The target is a sensor of ECF-type sigma factor from Lewinellaceae, or possibly one domain of it. Everything here, structures and binding alike, was computed, and nothing was measured.

Target sequence: MKKWMIMLVCLFGATLAQAQFFDDPEPAESQGPIMERVRAQRIAFITDQMKLTPSESERFWPVMREFENKEAAVRKKYRLTRRIDDLTDAEAEEALNNRLKMEEELLTLKREYAGKLLDVLPGRKLILYHKADLEFKRMILERAGQLRRNNRNGFKNN

The site poses a mixed chemical problem. Arginines crowd it, from Arg75 through Arg83 and Arg99 to Arg148 and Arg152, while a greasy strip runs past Ile34, Met35, Val38, Ile140 and Leu141. A binder has to answer the positive charge and still bury enough hydrophobic surface.

The starting point was a 77-residue minibinder.

Starting design: SLEILLYLIKEVFKDNWEIQEKLNDVEIGKKKSTKKQIKALKDLLEALKDNNKDGDKDVEKIIDILEDEIEDLESNQ

Structure prediction before any mutation:
Amino acid sequence: MKKWMIMLVCLFGATLAQAQFFDDPEPAESQGPIMERVRAQRIAFITDQMKLTPSESERFWPVMREFENKEAAVRKKYRLTRRIDDLTDAEAEEALNNRLKMEEELLTLKREYAGKLLDVLPGRKLILYHKADLEFKRMILERAGQLRRNNRNGFKNN
Amino acid sequence: SLEILLYLIKEVFKDNWEIQEKLNDVEIGKKKSTKKQIKALKDLLEALKDNNKDGDKDVEKIIDILEDEIEDLESNQ
């Protein structure tokens, strides 16, 4: 009799994890006109670098957007909710295991969407995506650096 | 702008838990006050420096721009 009371307490005690608060800002509230322009510039730049036709672009981007949303959700699901410096050894081991679970889920997601994207693009075009995305990020960083240098030099732009 | 810089940091460091933690603190601080936003940005800056011991030049550019953005925010405080 006491043995199953102990078993029930262990089972229910282990399942009474704190509810995790979802503080996910709405996209429209967290996004200004500048970020809308950045997203549009990204689409235009990557479409050009991948050499997509208008028809290919219309099929590619809805699938790619779906992938990016799901990738973000997986990363949010496994986001560390405590400061790294505050973890006990047991908590750090759990965080490392959760990191591996996240990476496994991300790989599964990437494989699924590689299949979906190959249904709408030839592989020769799809393989260009990673390089195009990286080049876009570097272009935006260089542009931000030029604006900072121009602000420092003040009169040169007049 | 700061929005573009935070976007870049989020993307470049998407696998770095410390940087993502500091980015979340910036979002929380922005909702509360400019003073709390500046503190969170300074914490993010320190974490970026700690995570760039190899001296990656793109990260150095990010650090330099973030320092300028913090100075701009402080001057308006």
């Amino acid at each position: 009799m006491k043995k199953w009371m102990i078993m029930l307490v262990c089972l229910f005690g282990a399942t009474l994890a704190q509810a995790q608060f979802f503080d996910d800002p709405e996209p429209a509230e967290s996004q200004g006109p500048i970020m809308e322009r950045v997203r549009a510039q990204r689409i235009a730049f990557i479409t050009d670098q991948m050499k997509l036709t208008p028809s290919e672009s219309e099929r590619f981007w809805p699938v790619m957007r779906e992938f990016e949303n799901k990738e973000a959700a997986v990363r949010k699901k496994y986001r560390l909710t405590r400061r790294i410096d505050d973890l006990t050894d047991a908590e750090a081991e759990e965080a490392l295991n959760n990191r591996l679970k996240m990476e496994e889920e991300l790989l599964t997601l990437k494989r699924e969407y590689a299949g979906k994207l190959l249904d709408v693009l030839p592989g020769r075009k799809l393989i260009l995506y990673h390089k195009a995305d990286l080049e876009f990020k570097r272009m935006i960083l260089e542009r931000a650096g030029q604006l900072r240098r121009n602000n420092r030099n003040g009169f040169k732009n007049n | 702008s700061l929005e573009i810089l935070l976007y870049l940091i989020k993307e470049v460091f998407k696998d770095n838990w410390e940087i993502q933690e500091k980015l979340n603190d910036v979002e929380i601080g922005k909702k509360k006050s400019t003073k709390k936003q500046i503190k969170a940005l300074k914490d993010l800056l320190e974490a970026l420096k700690d995570n760039n011991k190899d001296g990656d030049k793109d990260v150095e550019k990010i650090i330099d721009i973030l320092e300028d953005e913090i100075e701009d925010l402080e001057s308006n405080q």

Its helix 1 lay along the greasy strip, with Ile4, Tyr7 and Leu8 facing the target. The turn after it and helix 2 met the arginines around Arg75, Arg83 and Arg99, and helix 4 ran beside Leu141 and Arg148.

## N24R and E69Y

In the binder's helix 2, Asn24 only grazed the target's Arg79. Glu69, in helix 4, had no steady partner.

The candidate outperformed the starting design in silico and became the working design. Arg24 now lay against Arg79 despite the like charges, and Tyr69 made slight contact with Arg148. The longer side chain at 24 may have added useful packing, but the two edits were not separated.

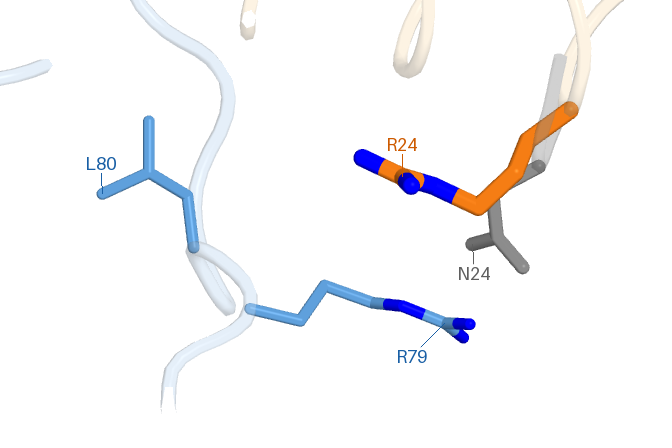
Close-up of N24R beside the target's Arg79 and Leu80, with the old side chain in gray, the new one in orange and the target's residues in blue. Only one of the repeated predictions is pictured each time, with dashes for its possible hydrogen bonds; the description keeps to bonds found in a majority of the models.

## W17D and E27K

Trp17, near the start of helix 2, covered the target's Leu80, Ile84, Ala95 and Arg99. Glu27, further along that helix, had no steady contact.

Predicted binding was essentially unchanged, so the working design stayed as it was. Asp17 kept Leu80 and formed a salt bridge with Arg99, while Lys27 reached the target's Asp24. Charge pairing with Arg99 perhaps made up for the lost aromatic surface.

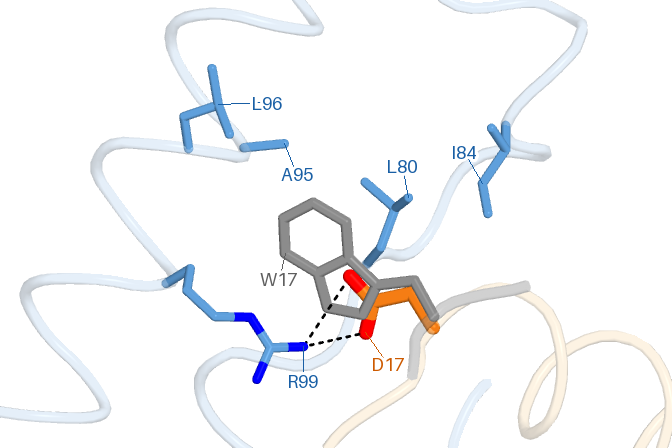
Close-up of W17D with the target's Leu80, Ile84, Ala95, Leu96 and Arg99.

## L8Y and K14V

Leu8, in helix 1, packed against the target's Lys137, Ile140 and Leu141. Lys14, in the turn after that helix, lay along Arg75, a neighbor of like charge.

The candidate fell far behind the working design in the prediction, and neither edit was kept. Tyr8 held Lys137 and Leu141 but lost Ile140, which the binder's Tyr7 also lost. Val14 still touched Arg75. A bulkier, more polar side chain may suit the greasy spot at 8 poorly, though K14V could share the blame.

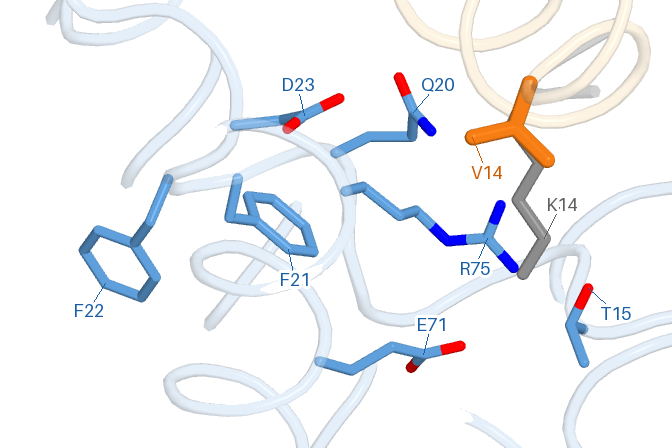
Close-up of K14V with the target's Thr15, Gln20, Phe21, Phe22, Asp23, Glu71 and Arg75.

## E21F and R24A

Glu21, in helix 2, made a salt bridge with the target's Arg83, and its side chain hydrogen-bonded to the backbone of Ile84. One turn on, Arg24 packed against Arg79.

This candidate was much less likely to bind, by the model, and the working design stood. The binder shifted in its predicted pose. Phe21 packed on Leu80 instead, and Ala24 reached nothing steadily. Phenylalanine cannot pair with Arg83, which probably hurt, but the loss of Arg24 is tangled up with it.

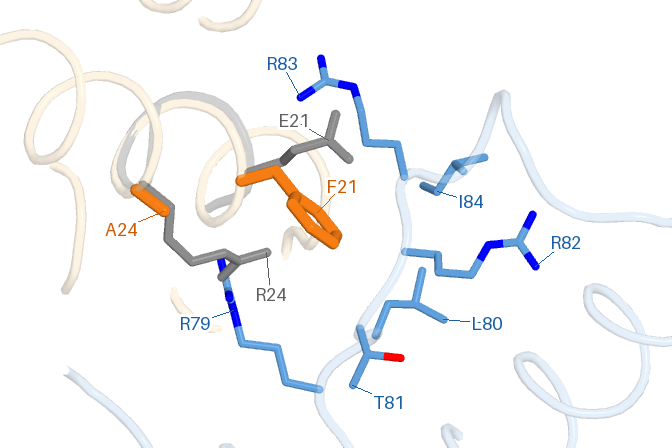
Close-up of E21F and R24A with the target's Arg79, Leu80, Thr81, Arg82, Arg83 and Ile84.

## E11L and K61E

Glu11, in helix 1, made a salt bridge with the target's Lys137, and its side chain hydrogen-bonded to the backbone of Phe22. Lys61, in helix 4, packed on Leu141 and paired with Glu142.

Predicted binding was reduced, and both edits were dropped. Leu11 packed on Ala19, Phe21 and Lys137, while Glu61 kept Leu141 and found new salt bridges with Arg148 and Arg149. Since position 61 still had charged partners, the lost charge at 11 is the likelier cause, though this was not isolated.

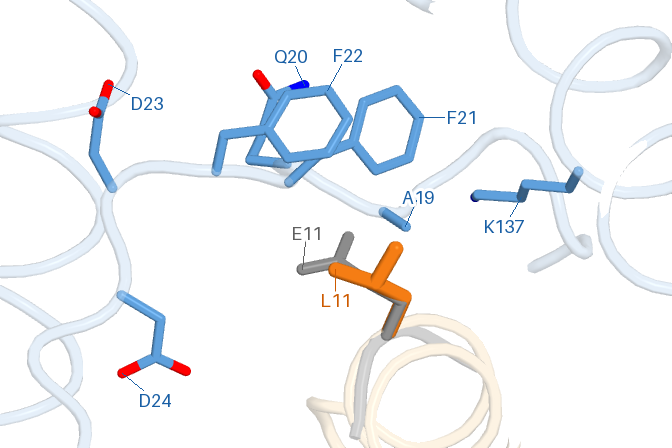
Close-up of E11L with the target's Ala19, Gln20, Phe21, Phe22, Asp23, Asp24 and Lys137.

## K14P and D15M

Both edits fell in the turn between helices 1 and 2. Lys14 lay along the target's Arg75. Asp15 made a salt bridge with Arg75, and its backbone hydrogen-bonded to Arg99.

The working design came out ahead in the prediction and was retained. Pro14 merely brushed Gln18. Met15 kept the backbone hydrogen bond and packed on Arg99, Met102 and Glu103. That extra packing did not compensate, perhaps because methionine has no charge to offer Arg75.

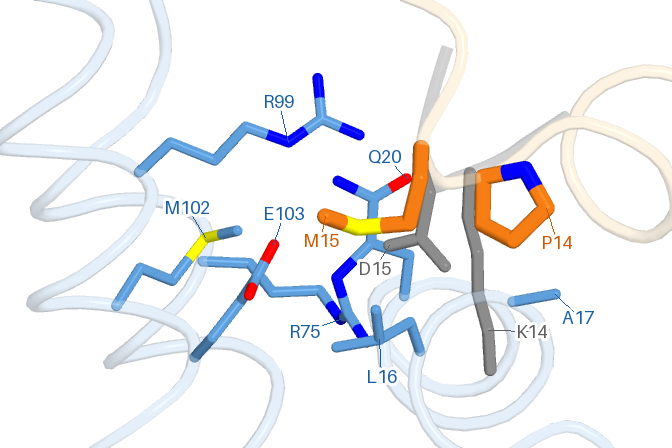
Close-up of K14P and D15M with the target's Leu16, Ala17, Gln20, Arg75, Arg99, Met102 and Glu103.

## S1R and L8I

Ser1, at the binder's start, scarcely met the target's Ile34. Leu8 again sat on Lys137, Ile140 and Leu141.

The candidate underperformed the working design in silico, so neither edit was carried forward. Ile8 kept Ile140 and Leu141 but lost Lys137. Arg1 grazed Ile34 and Arg148, and the binder's Ile65 moved from Ala144 and Arg148 to Leu141. Isoleucine is as greasy as leucine but shaped differently, which may matter here; the added charge at Arg1 is another possible cause.

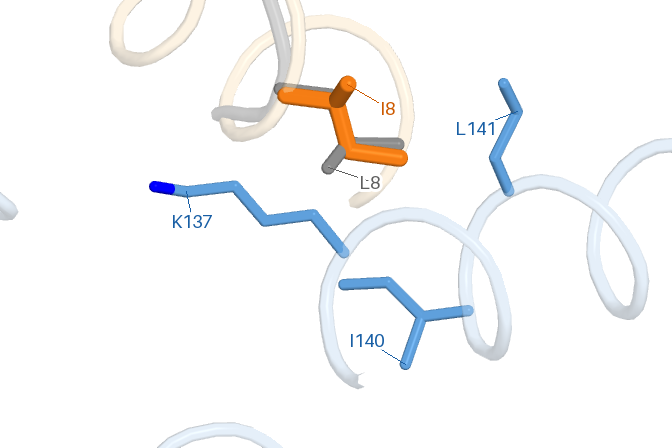
Close-up of L8I with the target's Lys137, Ile140 and Leu141.

## V12F and W17D

Val12, in helix 1, made only passing contact with the target's Ala19. Trp17 covered Leu80, Ile84, Ala95 and Arg99, as before.

Here predicted binding was improved, and this candidate became the working design, now carrying N24R, E69Y, V12F and W17D. Phe12 packed on Lys137, and Asp17 made its salt bridge with Arg99. Because W17D had made little difference alongside E27K, the aromatic contact with Lys137 is a plausible source of the gain, though V12F was never tried alone.

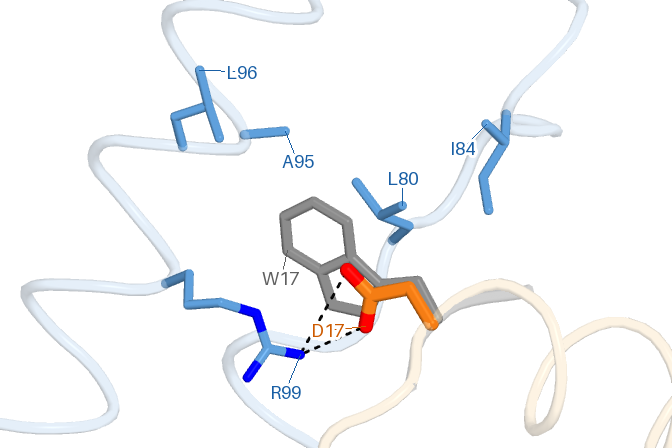
Close-up of W17D in the candidate that also carried V12F, with the target's Leu80, Ile84, Ala95, Leu96 and Arg99.

## Y7W and E27K

Tyr7, in helix 1, packed on the target's Met35. Glu27, in helix 2, had no steady contact.

The model saw no real difference, and the working design stayed. Trp7 spread over Met35, Val38, Phe136 and Ile140, and Lys27 touched the target's Glu29, but Glu21 lost its hydrogen bond to Ile84. The contacts do not show why the broader packing brought no gain.

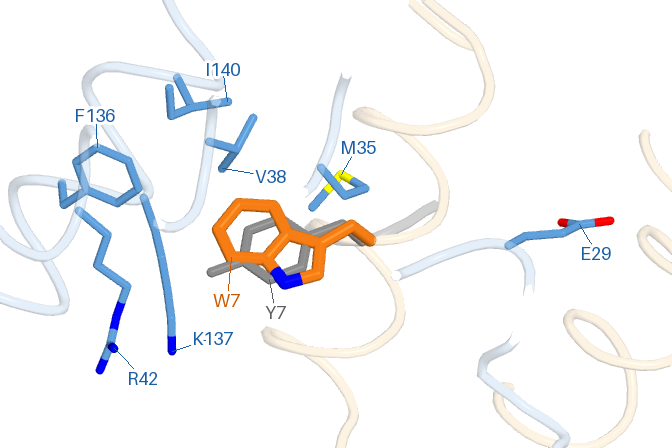
Close-up of Y7W, tried with E27K, and the target's Glu29, Met35, Val38, Arg42, Phe136, Lys137 and Ile140.

## E21Q and R24I

Glu21 held its salt bridge with the target's Arg83 and its hydrogen bond to the backbone of Ile84. Arg24 lay against Arg79.

The candidate came out behind in the prediction and was set aside. Gln21 just skimmed Leu80 and Arg83, while Ile24 packed on the target's Phe22. Glutamine is close to glutamate in size but uncharged, so the lost pairing with Arg83 may explain part of the drop; R24I may explain the rest.

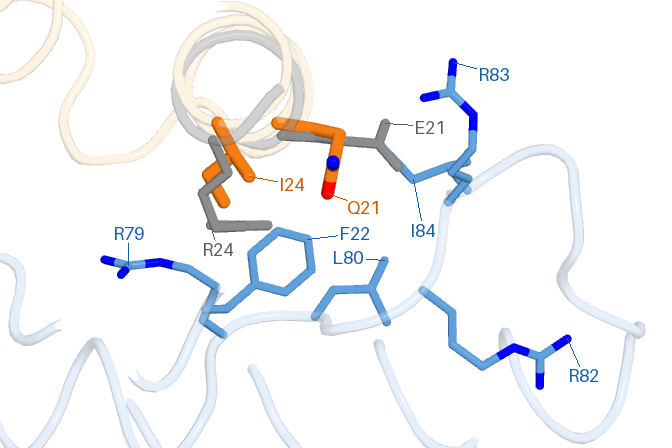
Close-up of E21Q and R24I with the target's Phe22, Arg79, Leu80, Arg82, Arg83 and Ile84.

## Y7W and I62L

Tyr7 packed on the target's Met35, and Ile62, in helix 4, on Leu141.

Predicted binding held level, leaving the working design in place. Trp7 again reached Met35, Val38, Phe136 and Ile140, and Leu62 kept Leu141. Swapping one greasy side chain for another of equal size at 62 apparently cost little.

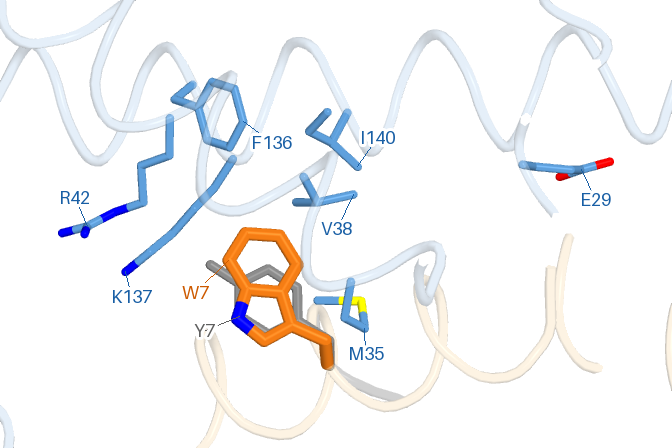
Close-up of Y7W, tried with I62L, and the target's Glu29, Met35, Val38, Arg42, Phe136, Lys137 and Ile140.

## Y7W and I19V

Tyr7 had its usual contact with Met35. Ile19, in helix 2, had no steady contact with the target.

By the model, the candidate was about as likely to bind as the working design, which was kept. Trp7 made the same wider set of contacts, and Val19 made none. A small trim away from the target would be expected to matter little.

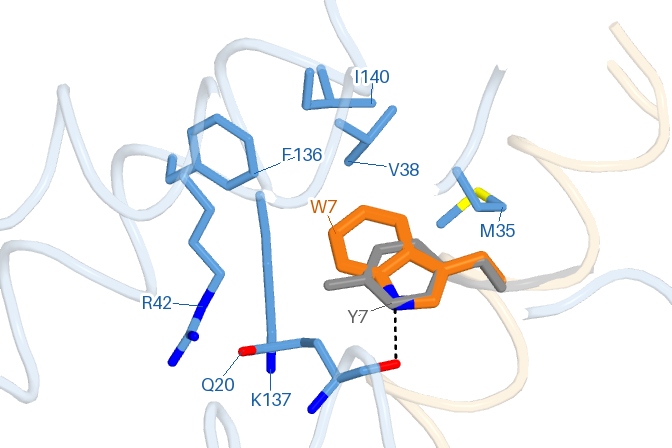
Close-up of Y7W, tried with I19V, and the target's Gln20, Met35, Val38, Arg42, Phe136, Lys137 and Ile140.

## E27K and D72E

Glu27 touched nothing steadily. Asp72, near the end of helix 4, made salt bridges with the target's Arg148 and Arg152.

The prediction barely moved, and the working design remained. Lys27 found no partner. Glu72 kept only Arg148, but the binder's Asp68 now bridged both arginines. The acid at 72 kept its charge, and its neighbor may have covered the rest.

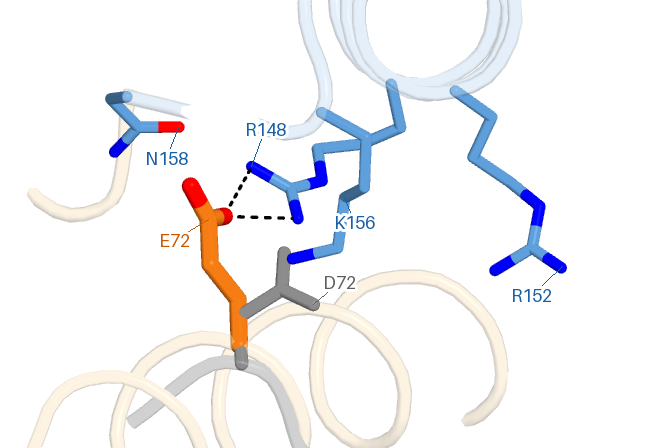
Close-up of D72E, tried with E27K, and the target's Arg148, Arg152, Lys156 and Asn158.

## K53P and D72E

Lys53, in a loop, was free of the target. Asp72 paired with Arg148 and Arg152.

The candidate performed on a par with the working design in silico and did not replace it. Pro53 stayed clear of the target, and Glu72 again kept Arg148 while Asp68 bridged Arg152. Phe12 also gained Leu134. As before, negative charge stayed near both arginines.

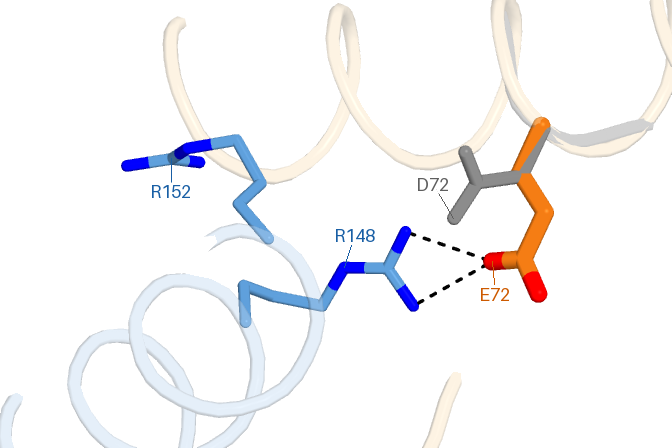
Close-up of D72E, tried with K53P, and the target's Arg148 and Arg152.

## E3D and R24L

Glu3, in helix 1, packed on the target's Met35. Arg24 lay against Arg79.

Predicted binding was reduced, so the working design was left alone. Asp3 still packed on Met35, but Leu24 had no steady contact. Glu11 lost its salt bridge with Lys137, and Glu21 its hydrogen bond to Ile84. Leucine's shorter, uncharged side chain may not replace arginine's reach at 24, although E3D could have contributed.

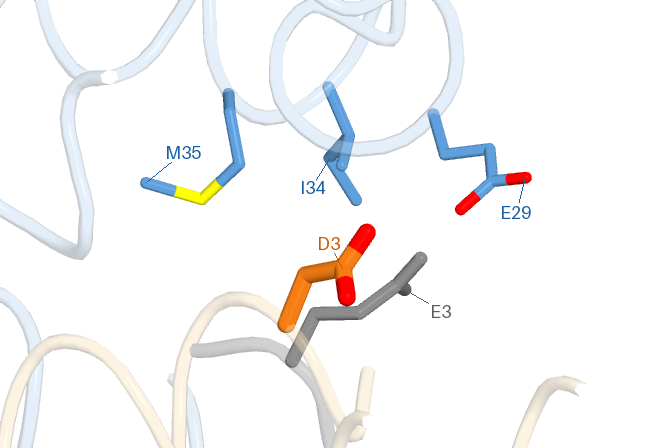
Close-up of E3D with the target's Glu29, Ile34 and Met35.

## D17M and D72E

Asp17 made a salt bridge with the target's Arg99, and Asp72 paired with Arg148 and Arg152.

Predicted binding was again about the same, and the working design was not replaced. Met17 packed on Leu80 and Arg99, and Glu72 lost its steady contacts, while Asp68 bridged Arg152. Packing at 17 perhaps stood in for the lost charge pair.

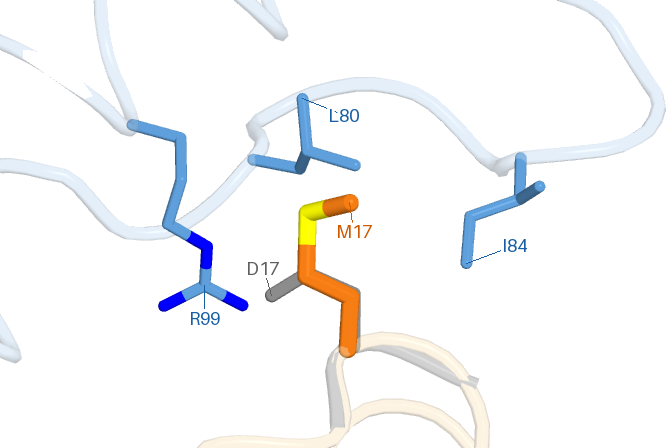
Close-up of D17M with the target's Leu80, Ile84 and Arg99.

## The final design

The best design overall was therefore the one carrying N24R, E69Y, V12F and W17D, and it was predicted to bind far better than the starting design.

Final design: SLEILLYLIKEFFKDNDEIQEKLRDVEIGKKKSTKKQIKALKDLLEALKDNNKDGDKDVEKIIDILEDYIEDLESNQ

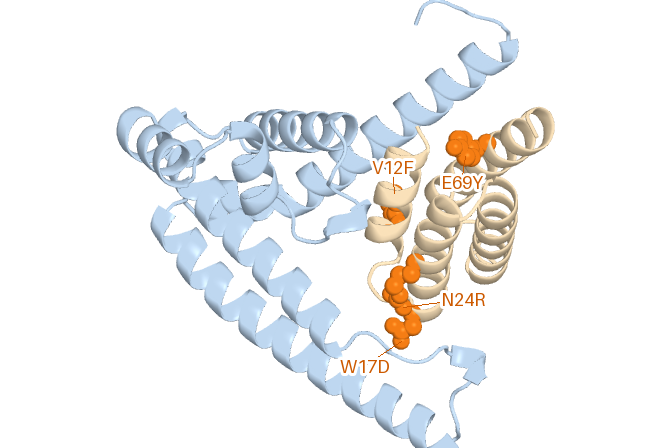
The whole final complex, with the target in pale blue, the binder in pale orange and the side chains that differ from the start as orange spheres.

## What this target wants from a binder

The predictions favor a binder that sets acids against the target's basic residues and keeps a greasy face on helix 1. Glu11 faces Lys137, Asp15 faces Arg75 and Arg99, and Glu21 faces Arg83. Every uncharged replacement tried at these positions lost ground, though always beside a second edit. Near Arg148 and Arg152, position 72 needs less precision: glutamate served about as well as aspartate, with Asp68 close by.

On the greasy side, Leu8 is best left alone, since both tyrosine and isoleucine came with losses. Position 7 accepts tyrosine or tryptophan, and 62 accepts isoleucine or leucine. An aromatic at 12, against Lys137, looks favorable but was not isolated.

Position 24 favors a long arginine, even beside Arg79; alanine, isoleucine and leucine all accompanied losses. Position 17 is forgiving, as tryptophan, aspartate and methionine gave similar predictions in the pairings that tested them. The main things to avoid are trading away the acids at 11, 15 and 21, and assuming that more contact always means better predicted binding.